Designing a minibinder against an ASCH domain-containing protein

A tryptophan sits in a glycine-rich loop of the ASCH domain-containing protein from a Chitinophagaceae bacterium. With neighbouring helices and a short stretch of strand, this loop forms the site for a 63-residue minibinder.

Target sequence: MDGINIFMPGQRWQYDTRDGEEQSTLTVLTIDELEDDAIIHIRVDGLIIPGTRSLEHLPFSADALMASVTEFDKHLDQIPAFTEGYTAWKQAFDSGKGGYWKQPVKTVIAFIAARLQTQQSQSGV

Starting binder sequence: LLFDLLKKYKIRIKISLKIKKLPGGDEIYIIEIIIIIDDDDGDEKYIPIRIRVSKADVALYLQ

The two are predicted to dock like this:
């Protein structure tokens, strides 16, 4: 591992959260190494999002994740299941089409939450 | 605003609902969000996001 990536699968971290989500944590699921980079796959829990409290799989650059985390929490004995989301991403990645976030975790979460709230408003009363 | 962020980062979004039937007849409901990012080379990159939701919440996202 190069010296710019301290992340290992099973790590749970505190991070710079949205207001009201201060107990939210992220968990490192797996890492895809590139020639000069790393893609860190995470799960985020403790969220306030329409219909769910978690996002099961998000791919981040190591730099974006490093800029987002604040304090190591613990190493989990068991990594949460993530296979379906990761497999879909991995298939795109193996074809050269896999994307990953370079923005901070809270920005990405706000973006997703805002899109879901827009969809919910279109459907509801 | 969401639209301003979409323009700033050159991001498009597609949302769909998927319903999976489990052994025993139970159903799970998944909102799939496909994030499409145009990279600097003009290639499209994809980030699939899947969110399990309750049956009660599905009606809020359909239509």

Nothing here is measured: every structure and outcome is a computed prediction.

In the starting model, the binder's third strand runs along that loop, placing Ile47 against target Trp101, while its first helix and first strand cover target Phe111 and Arg115. Each candidate carries two binder mutations and is compared with the parent sequence, the best design so far.

Candidate 1. The I13Y, I47T variant is predicted to associate with the target far less readily than the parent sequence. Binder Ile13 normally rests on target Phe111 and Arg115, and binder Ile47 fits among target Pro59, Gly99, Tyr100 and Trp101. The variant has no reliable placement. Tyrosine may crowd the first patch, or the smaller, polar threonine may underfill the second. Neither mutation is kept.

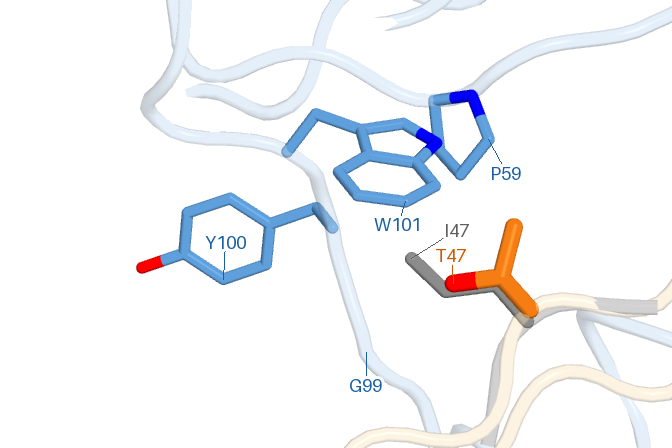
I47T laid onto the parent's pose, with the old side chain gray, the new one orange, and target Pro59, Gly99, Tyr100 and Trp101 blue. Here and below, any dashes link polar atoms that lie close in one sampled model; the text counts only contacts that most of the models share.

Candidate 2. The I31L, K45R pair is expected to leave this binder about as able to bind. Leucine, like isoleucine, only grazes target Leu116 from the second strand. Arginine reproduces lysine's hydrogen bond to the target Gly96 backbone and its contacts with Lys97 and Gly98, suggesting that either long, basic side chain serves. The parent sequence stays.

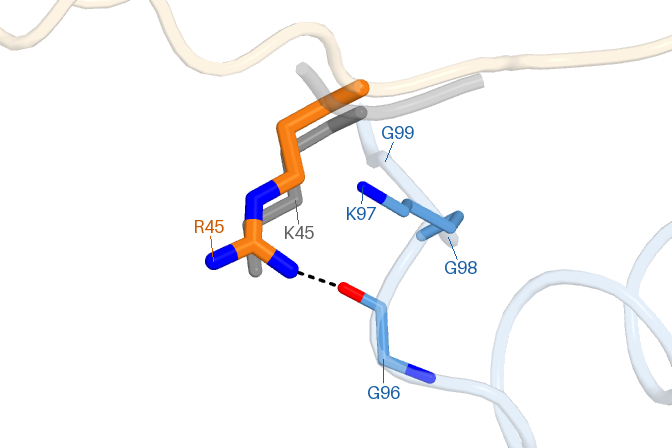
K45R beside target Gly96, Lys97, Gly98 and Gly99.

Candidate 3. Consider L2Y with I47K, which greatly worsens predicted binding. In the parent, Leu2 of the first helix meets target Phe111, Ala114 and Arg115. The variant yields no dependable complex. Burying lysine's charge beside target Trp101 is a plausible cause, although the bulkier tyrosine may contribute. Both are discarded.

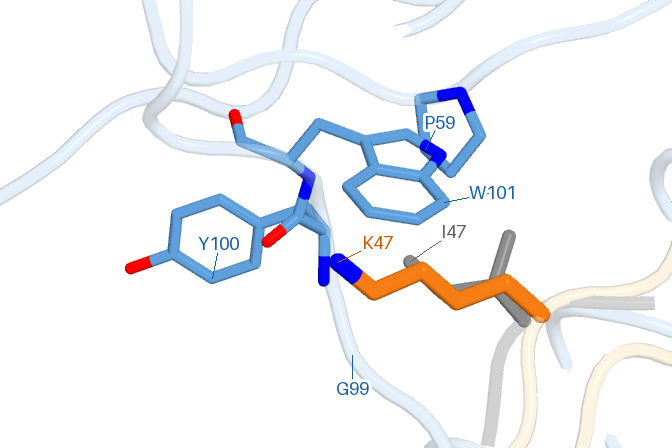
I47K among target Pro59, Gly99, Tyr100 and Trp101.

Candidate 4. The L1S, R50L variant is modelled as associating more readily than the parent sequence. Binder position 1 makes no lasting contact in either form. On the third strand, Arg50 only brushes target Glu84 and Ala88, whereas leucine settles against Glu84. That closer packing may explain the gain, though serine's share cannot be separated. This becomes the parent sequence.

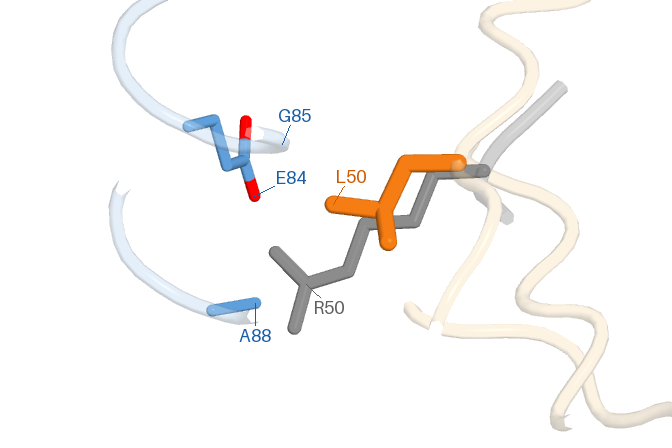
R50L near target Glu84, Gly85 and Ala88.

Candidate 5. The I47L, I51H pair is predicted to leave the binder far less able to bind, and is dropped. No trustworthy pose emerges. Leucine branches differently from isoleucine and may fit poorly beside target Trp101. Farther along the third strand, histidine puts a polar ring where binder Ile51 lay against target Thr52 and Leu55.

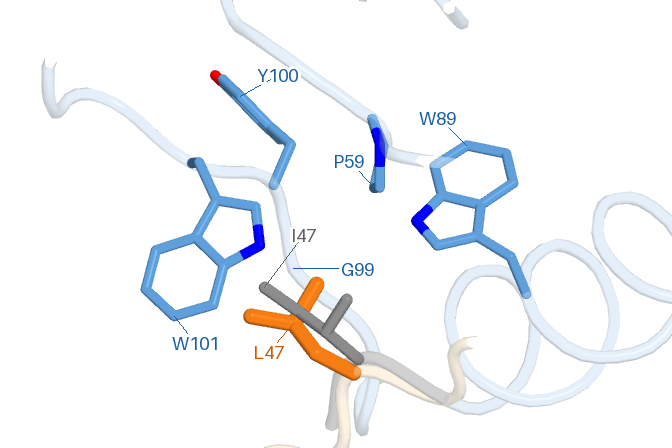
I47L with target Pro59, Trp89, Tyr100 and Trp101.

Candidate 6. Consider P48F with L50Q, which improves computed binding. Binder Phe48 meets target Ala88 and Trp89 as proline did, but offers a broader aromatic surface and may suit a strand better. Glutamine preserves the contact with target Glu84, so that contact does not require leucine. Elsewhere, binder Leu2 reaches target Ala110, binder Ile15 reaches target Leu116, and the binder's Ile13 backbone hydrogen-bonds to target Arg115. Both mutations are carried forward.

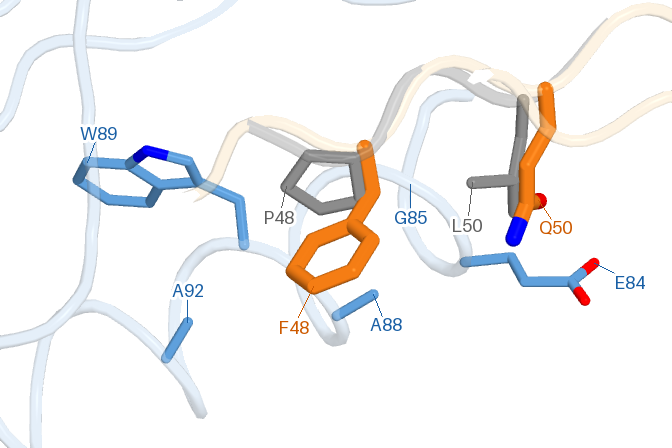
P48F and L50Q beside target Glu84, Ala88 and Trp89.

Candidate 7. The L5Y, K20R variant is expected to associate less readily than the parent sequence, which is retained. In the first helix, tyrosine keeps leucine's contact with target Phe111 and adds Thr107. On the first strand, arginine keeps the salt bridge to target Glu84. However, binder Tyr9 leaves Phe111 and the hydrogen bond to target Arg115 disappears, suggesting that the added ring displaces its neighbours.

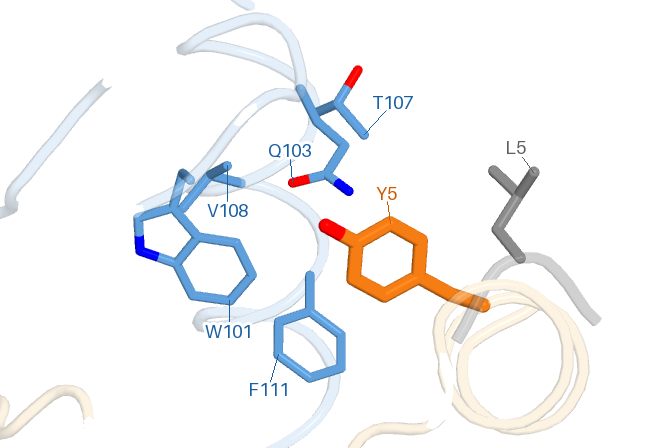
L5Y near target Trp101, Gln103, Thr107 and Phe111.

Candidate 8. The Y9F, V53L pair is computed to leave the binder much less able to bind. Binder Tyr9, in the first helix, lies against target Gln103 and Phe111, and binder Val53, in a loop, touches target Gly51. The mutations merely remove a hydroxyl and add a carbon, yet the variant cannot be placed reliably. The contacts do not reveal why, and neither is kept.

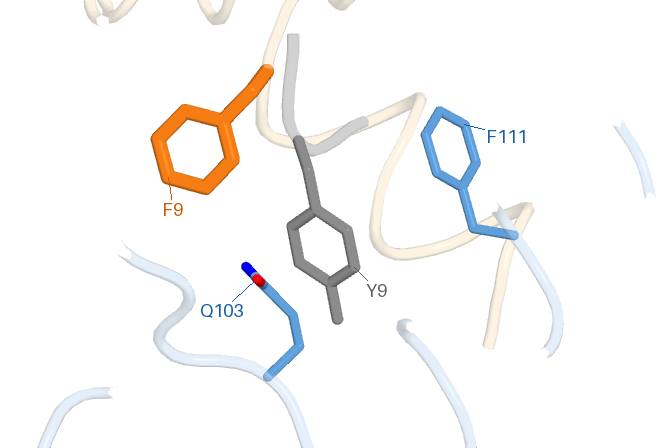
Y9F beside target Gln103 and Phe111.

Candidate 9. Consider I13L with I15R, which worsens modelled binding. On the first strand, Leu13 still touches target Arg115 but loses both the backbone hydrogen bond and the contact with target Phe111. Binder Arg15 trades packing against target Arg115, Leu116 and Gln119 for a hydrogen bond to the Arg115 backbone, which probably cannot repay the lost nonpolar contact. The parent sequence stands.

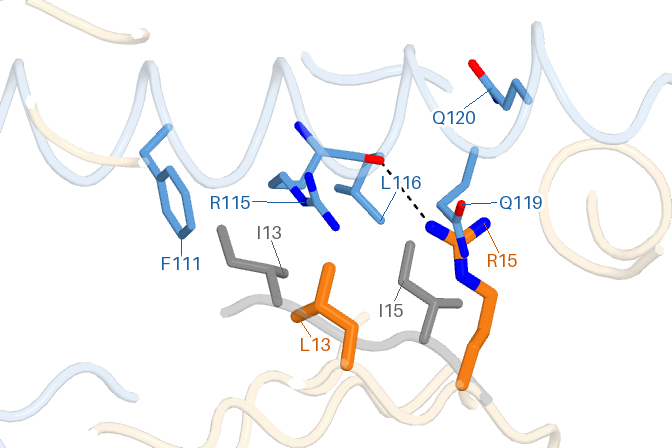
I13L and I15R with target Phe111, Arg115, Leu116 and Gln119.

Candidate 10. The I11R, E44R variant is predicted to associate less readily than the parent sequence and is set aside. Binder Ile11, on the first strand, skims target Trp101, Gln103 and Phe111, whereas arginine finds no stable partner. Binder position 44 stays at the fringe of target Lys97, where reversing the charge may turn a weak attraction into repulsion.

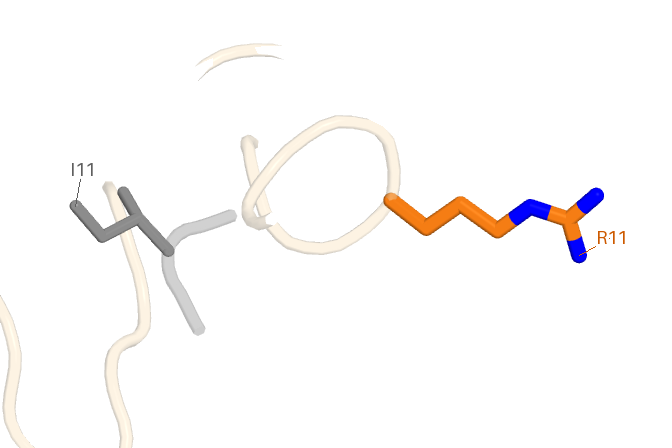
I11R, with the old binder laid onto the new pose and no target residue near enough to draw.

Candidate 11. The I11V, A59L pair is expected to leave the binder less able to bind. Valine actually makes firmer contact with target Trp101, while leucine in the second helix gives up alanine's faint touch on target Ser123. Binder Leu2 also loses target Ala110. These small shifts do not clearly explain the result. Neither mutation is kept.

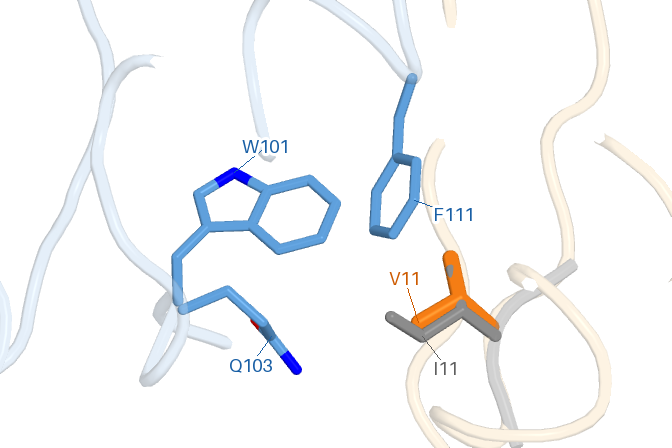
I11V beside target Trp101, Gln103 and Phe111.

Candidate 12. Consider L6I with R52G, which sharply worsens predicted binding and leaves the pose uncertain. Binder Leu6 normally presses on target Phe111, while binder Arg52 hardly reaches target Gly51. Isoleucine branches close to the backbone and may sit awkwardly within the first helix, and flexible glycine may loosen the third strand. Both are dropped.

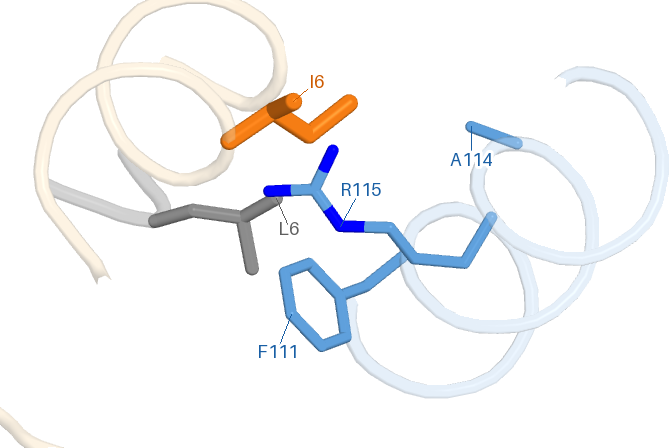
L6I near target Phe111, Ala114 and Arg115.

Candidate 13. The I13A, Y46I variant is modelled as associating far less readily than the parent sequence, which stays. Alanine still touches target Arg115, but the hydrogen bond and the contact with target Phe111 are gone. Binder Ile46 retains the backbone hydrogen bonds to target Lys97 and Gly99 but lacks tyrosine's packing against Lys97. Backbone pairing apparently needs support from side chains.

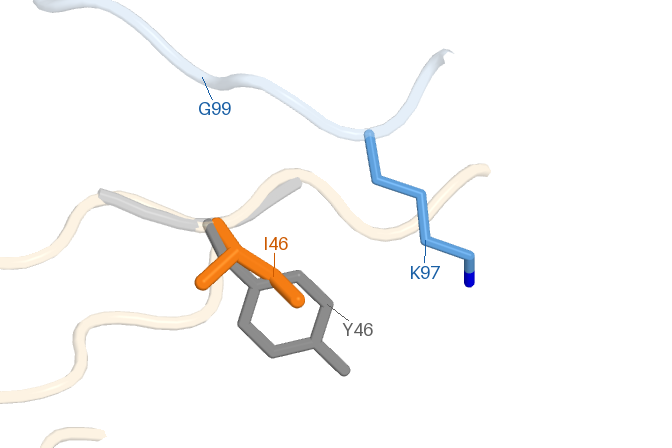
Y46I beside target Lys97 and Gly99.

Candidate 14. The K45W, I47M pair is predicted to leave the binder far less able to bind, with no credible pose. Tryptophan puts a rigid ring where slender lysine reached the target Gly96 backbone. Methionine is nonpolar but, like leucine, lacks isoleucine's shape, hinting that hydrophobicity alone is insufficient beside target Trp101. Neither is kept.

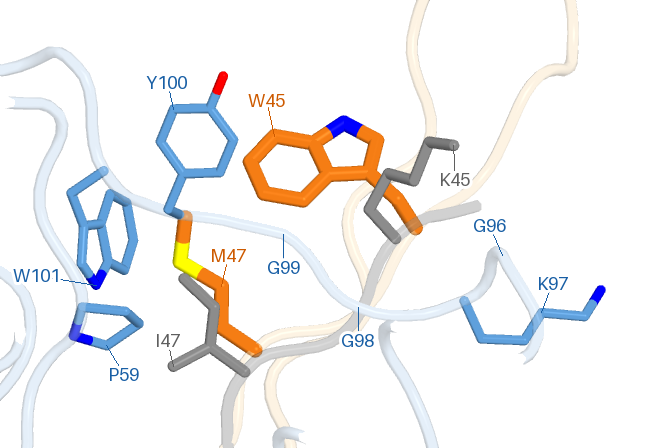
K45W and I47M with target Pro59 and the loop from Gly96 to Trp101.

Candidate 15. Consider L6M with K45A, which greatly worsens computed binding and gives no well-defined complex. Alanine cannot make the side-chain hydrogen bond that lysine and arginine offer target Gly96, and flexible methionine may cover target Phe111 less snugly than leucine. The parent sequence is unchanged.

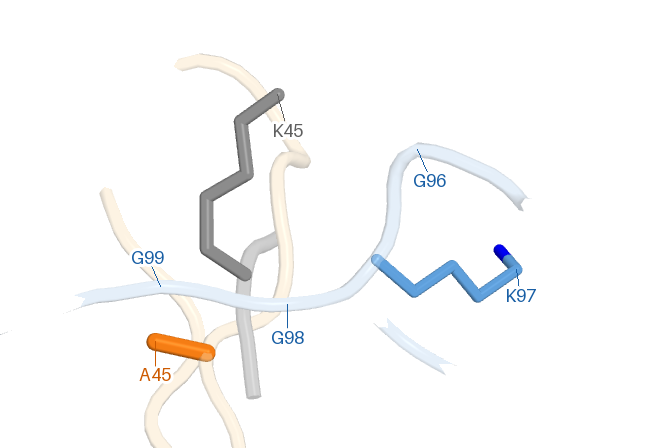
K45A beside target Gly96, Lys97, Gly98 and Gly99.

Candidate 16. The I13V, I15L variant is expected to associate less readily than the parent sequence. Valine keeps contact with target Phe111 and Arg115 but loses the backbone hydrogen bond, and leucine keeps target Arg115 and Gln119 but loses Leu116. Even conservative changes seem to loosen the first strand's fit against this target helix. Both are discarded.

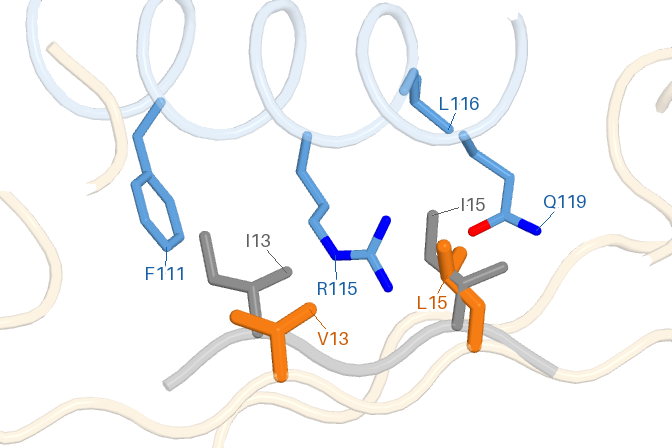
I13V and I15L with target Phe111, Arg115, Leu116 and Gln119.

Candidate 17. The L2G, Y9H pair is computed to leave the binder much less able to bind. Glycine gives up target Ala110 and Phe111 and merely grazes Tyr100 and Lys102, while histidine holds no steady contact. Binder Leu6 leaves Phe111 too, and binder Phe3 moves onto target Gly99, Tyr100 and Trp101. The first helix appears to have lost its seat. Neither mutation is kept.

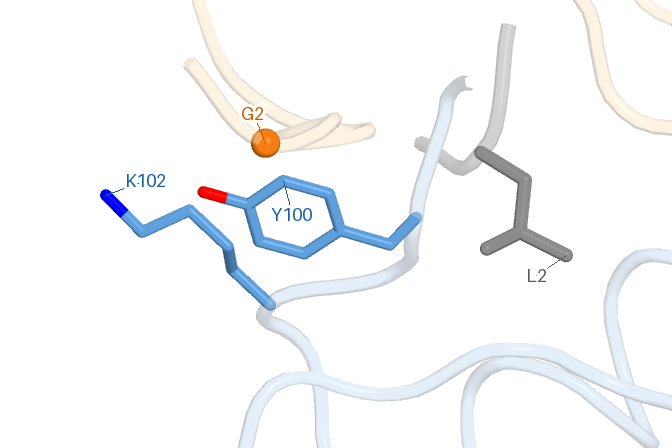
L2G near target Tyr100 and Lys102, with the old binder laid onto the new pose.

Candidate 18. Consider L6I with R52H, which severely worsens modelled binding and is dropped. Isoleucine still meets target Phe111, and histidine gains a hydrogen bond to target Glu56. However, binder Tyr9 loses Phe111, and target Arg115 loses its hydrogen bond to binder Ile13 and its packing with binder Ile15. Candidate 12 also introduces Ile6 and removes Arg52, so either change could be responsible.

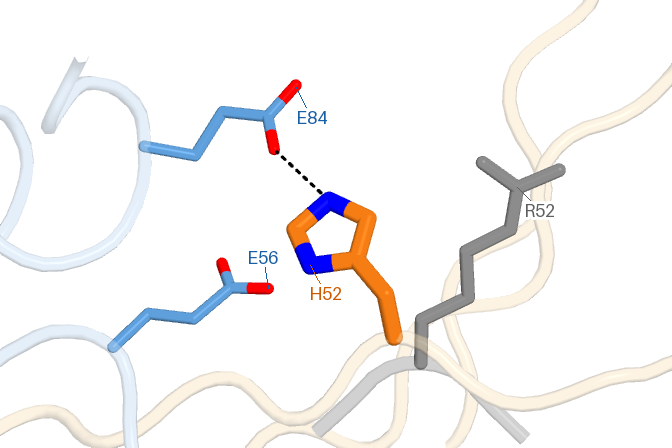
R52H with target Glu56 and Glu84.

Candidate 19. The L2I, S54P variant is predicted to associate more readily than the parent sequence. Isoleucine keeps target Ala110 and Phe111 and adds Ala114, which binder Phe3 now also touches. Binder Ile11 settles onto target Trp101, although binder Tyr61 loses its hydrogen bond to the target Pro50 backbone. Proline, like serine, makes no steady contact but may stiffen its loop. Both are kept, and their contributions cannot be separated.

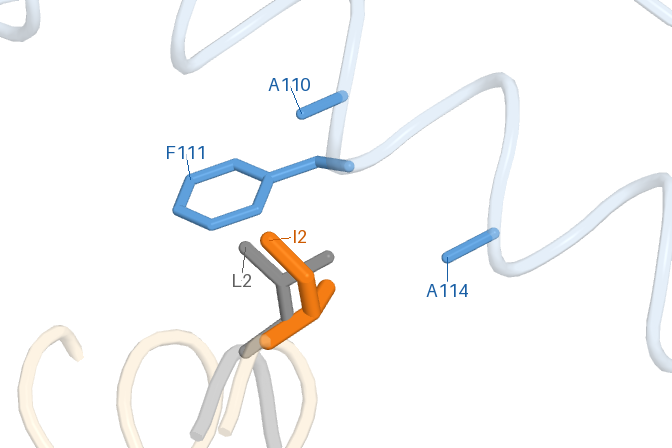
L2I beside target Ala110, Phe111 and Ala114.

Candidate 19 is the best design overall, carrying L1S, L2I, P48F, R50Q and S54P. Its predicted binding is far better than the starting design's, and its interface is modelled with confidence.

Final binder sequence: SIFDLLKKYKIRIKISLKIKKLPGGDEIYIIEIIIIIDDDDGDEKYIFIQIRVPKADVALYLQ

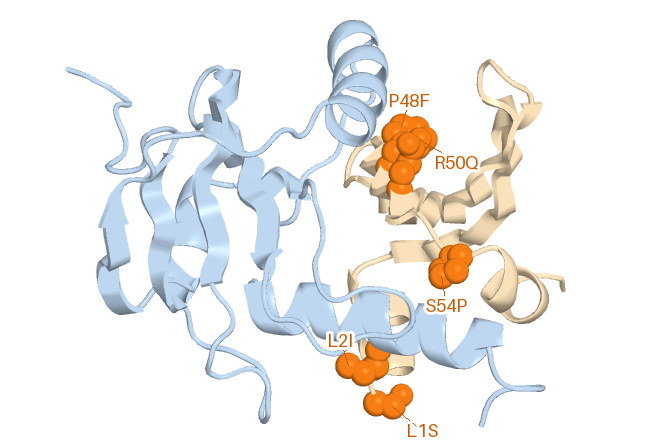
The final complex, with the target pale blue, the binder pale orange and side chains that differ from the start as orange spheres.

Because mutations come in pairs, preferences at single positions remain inferences. Along the target loop, the predictions favor a binder strand paired through the backbone of Tyr46, with lysine or arginine at 45 and isoleucine at 47. They also favor an aromatic ring at 48 against target Trp89, together with glutamine at 50 beside target Glu84. Around target Phe111, Arg115 and Leu116, they favor closely fitted, largely nonpolar binder side chains: Ile2, Leu5, Leu6, Tyr9, Ile13 and Ile15, with Ile11 reaching target Trp101. They disfavor replacing binder Ile47, Ile13 or Leu6 even with similar residues, placing charges in the nonpolar patches, and giving up established packing for an isolated hydrogen bond.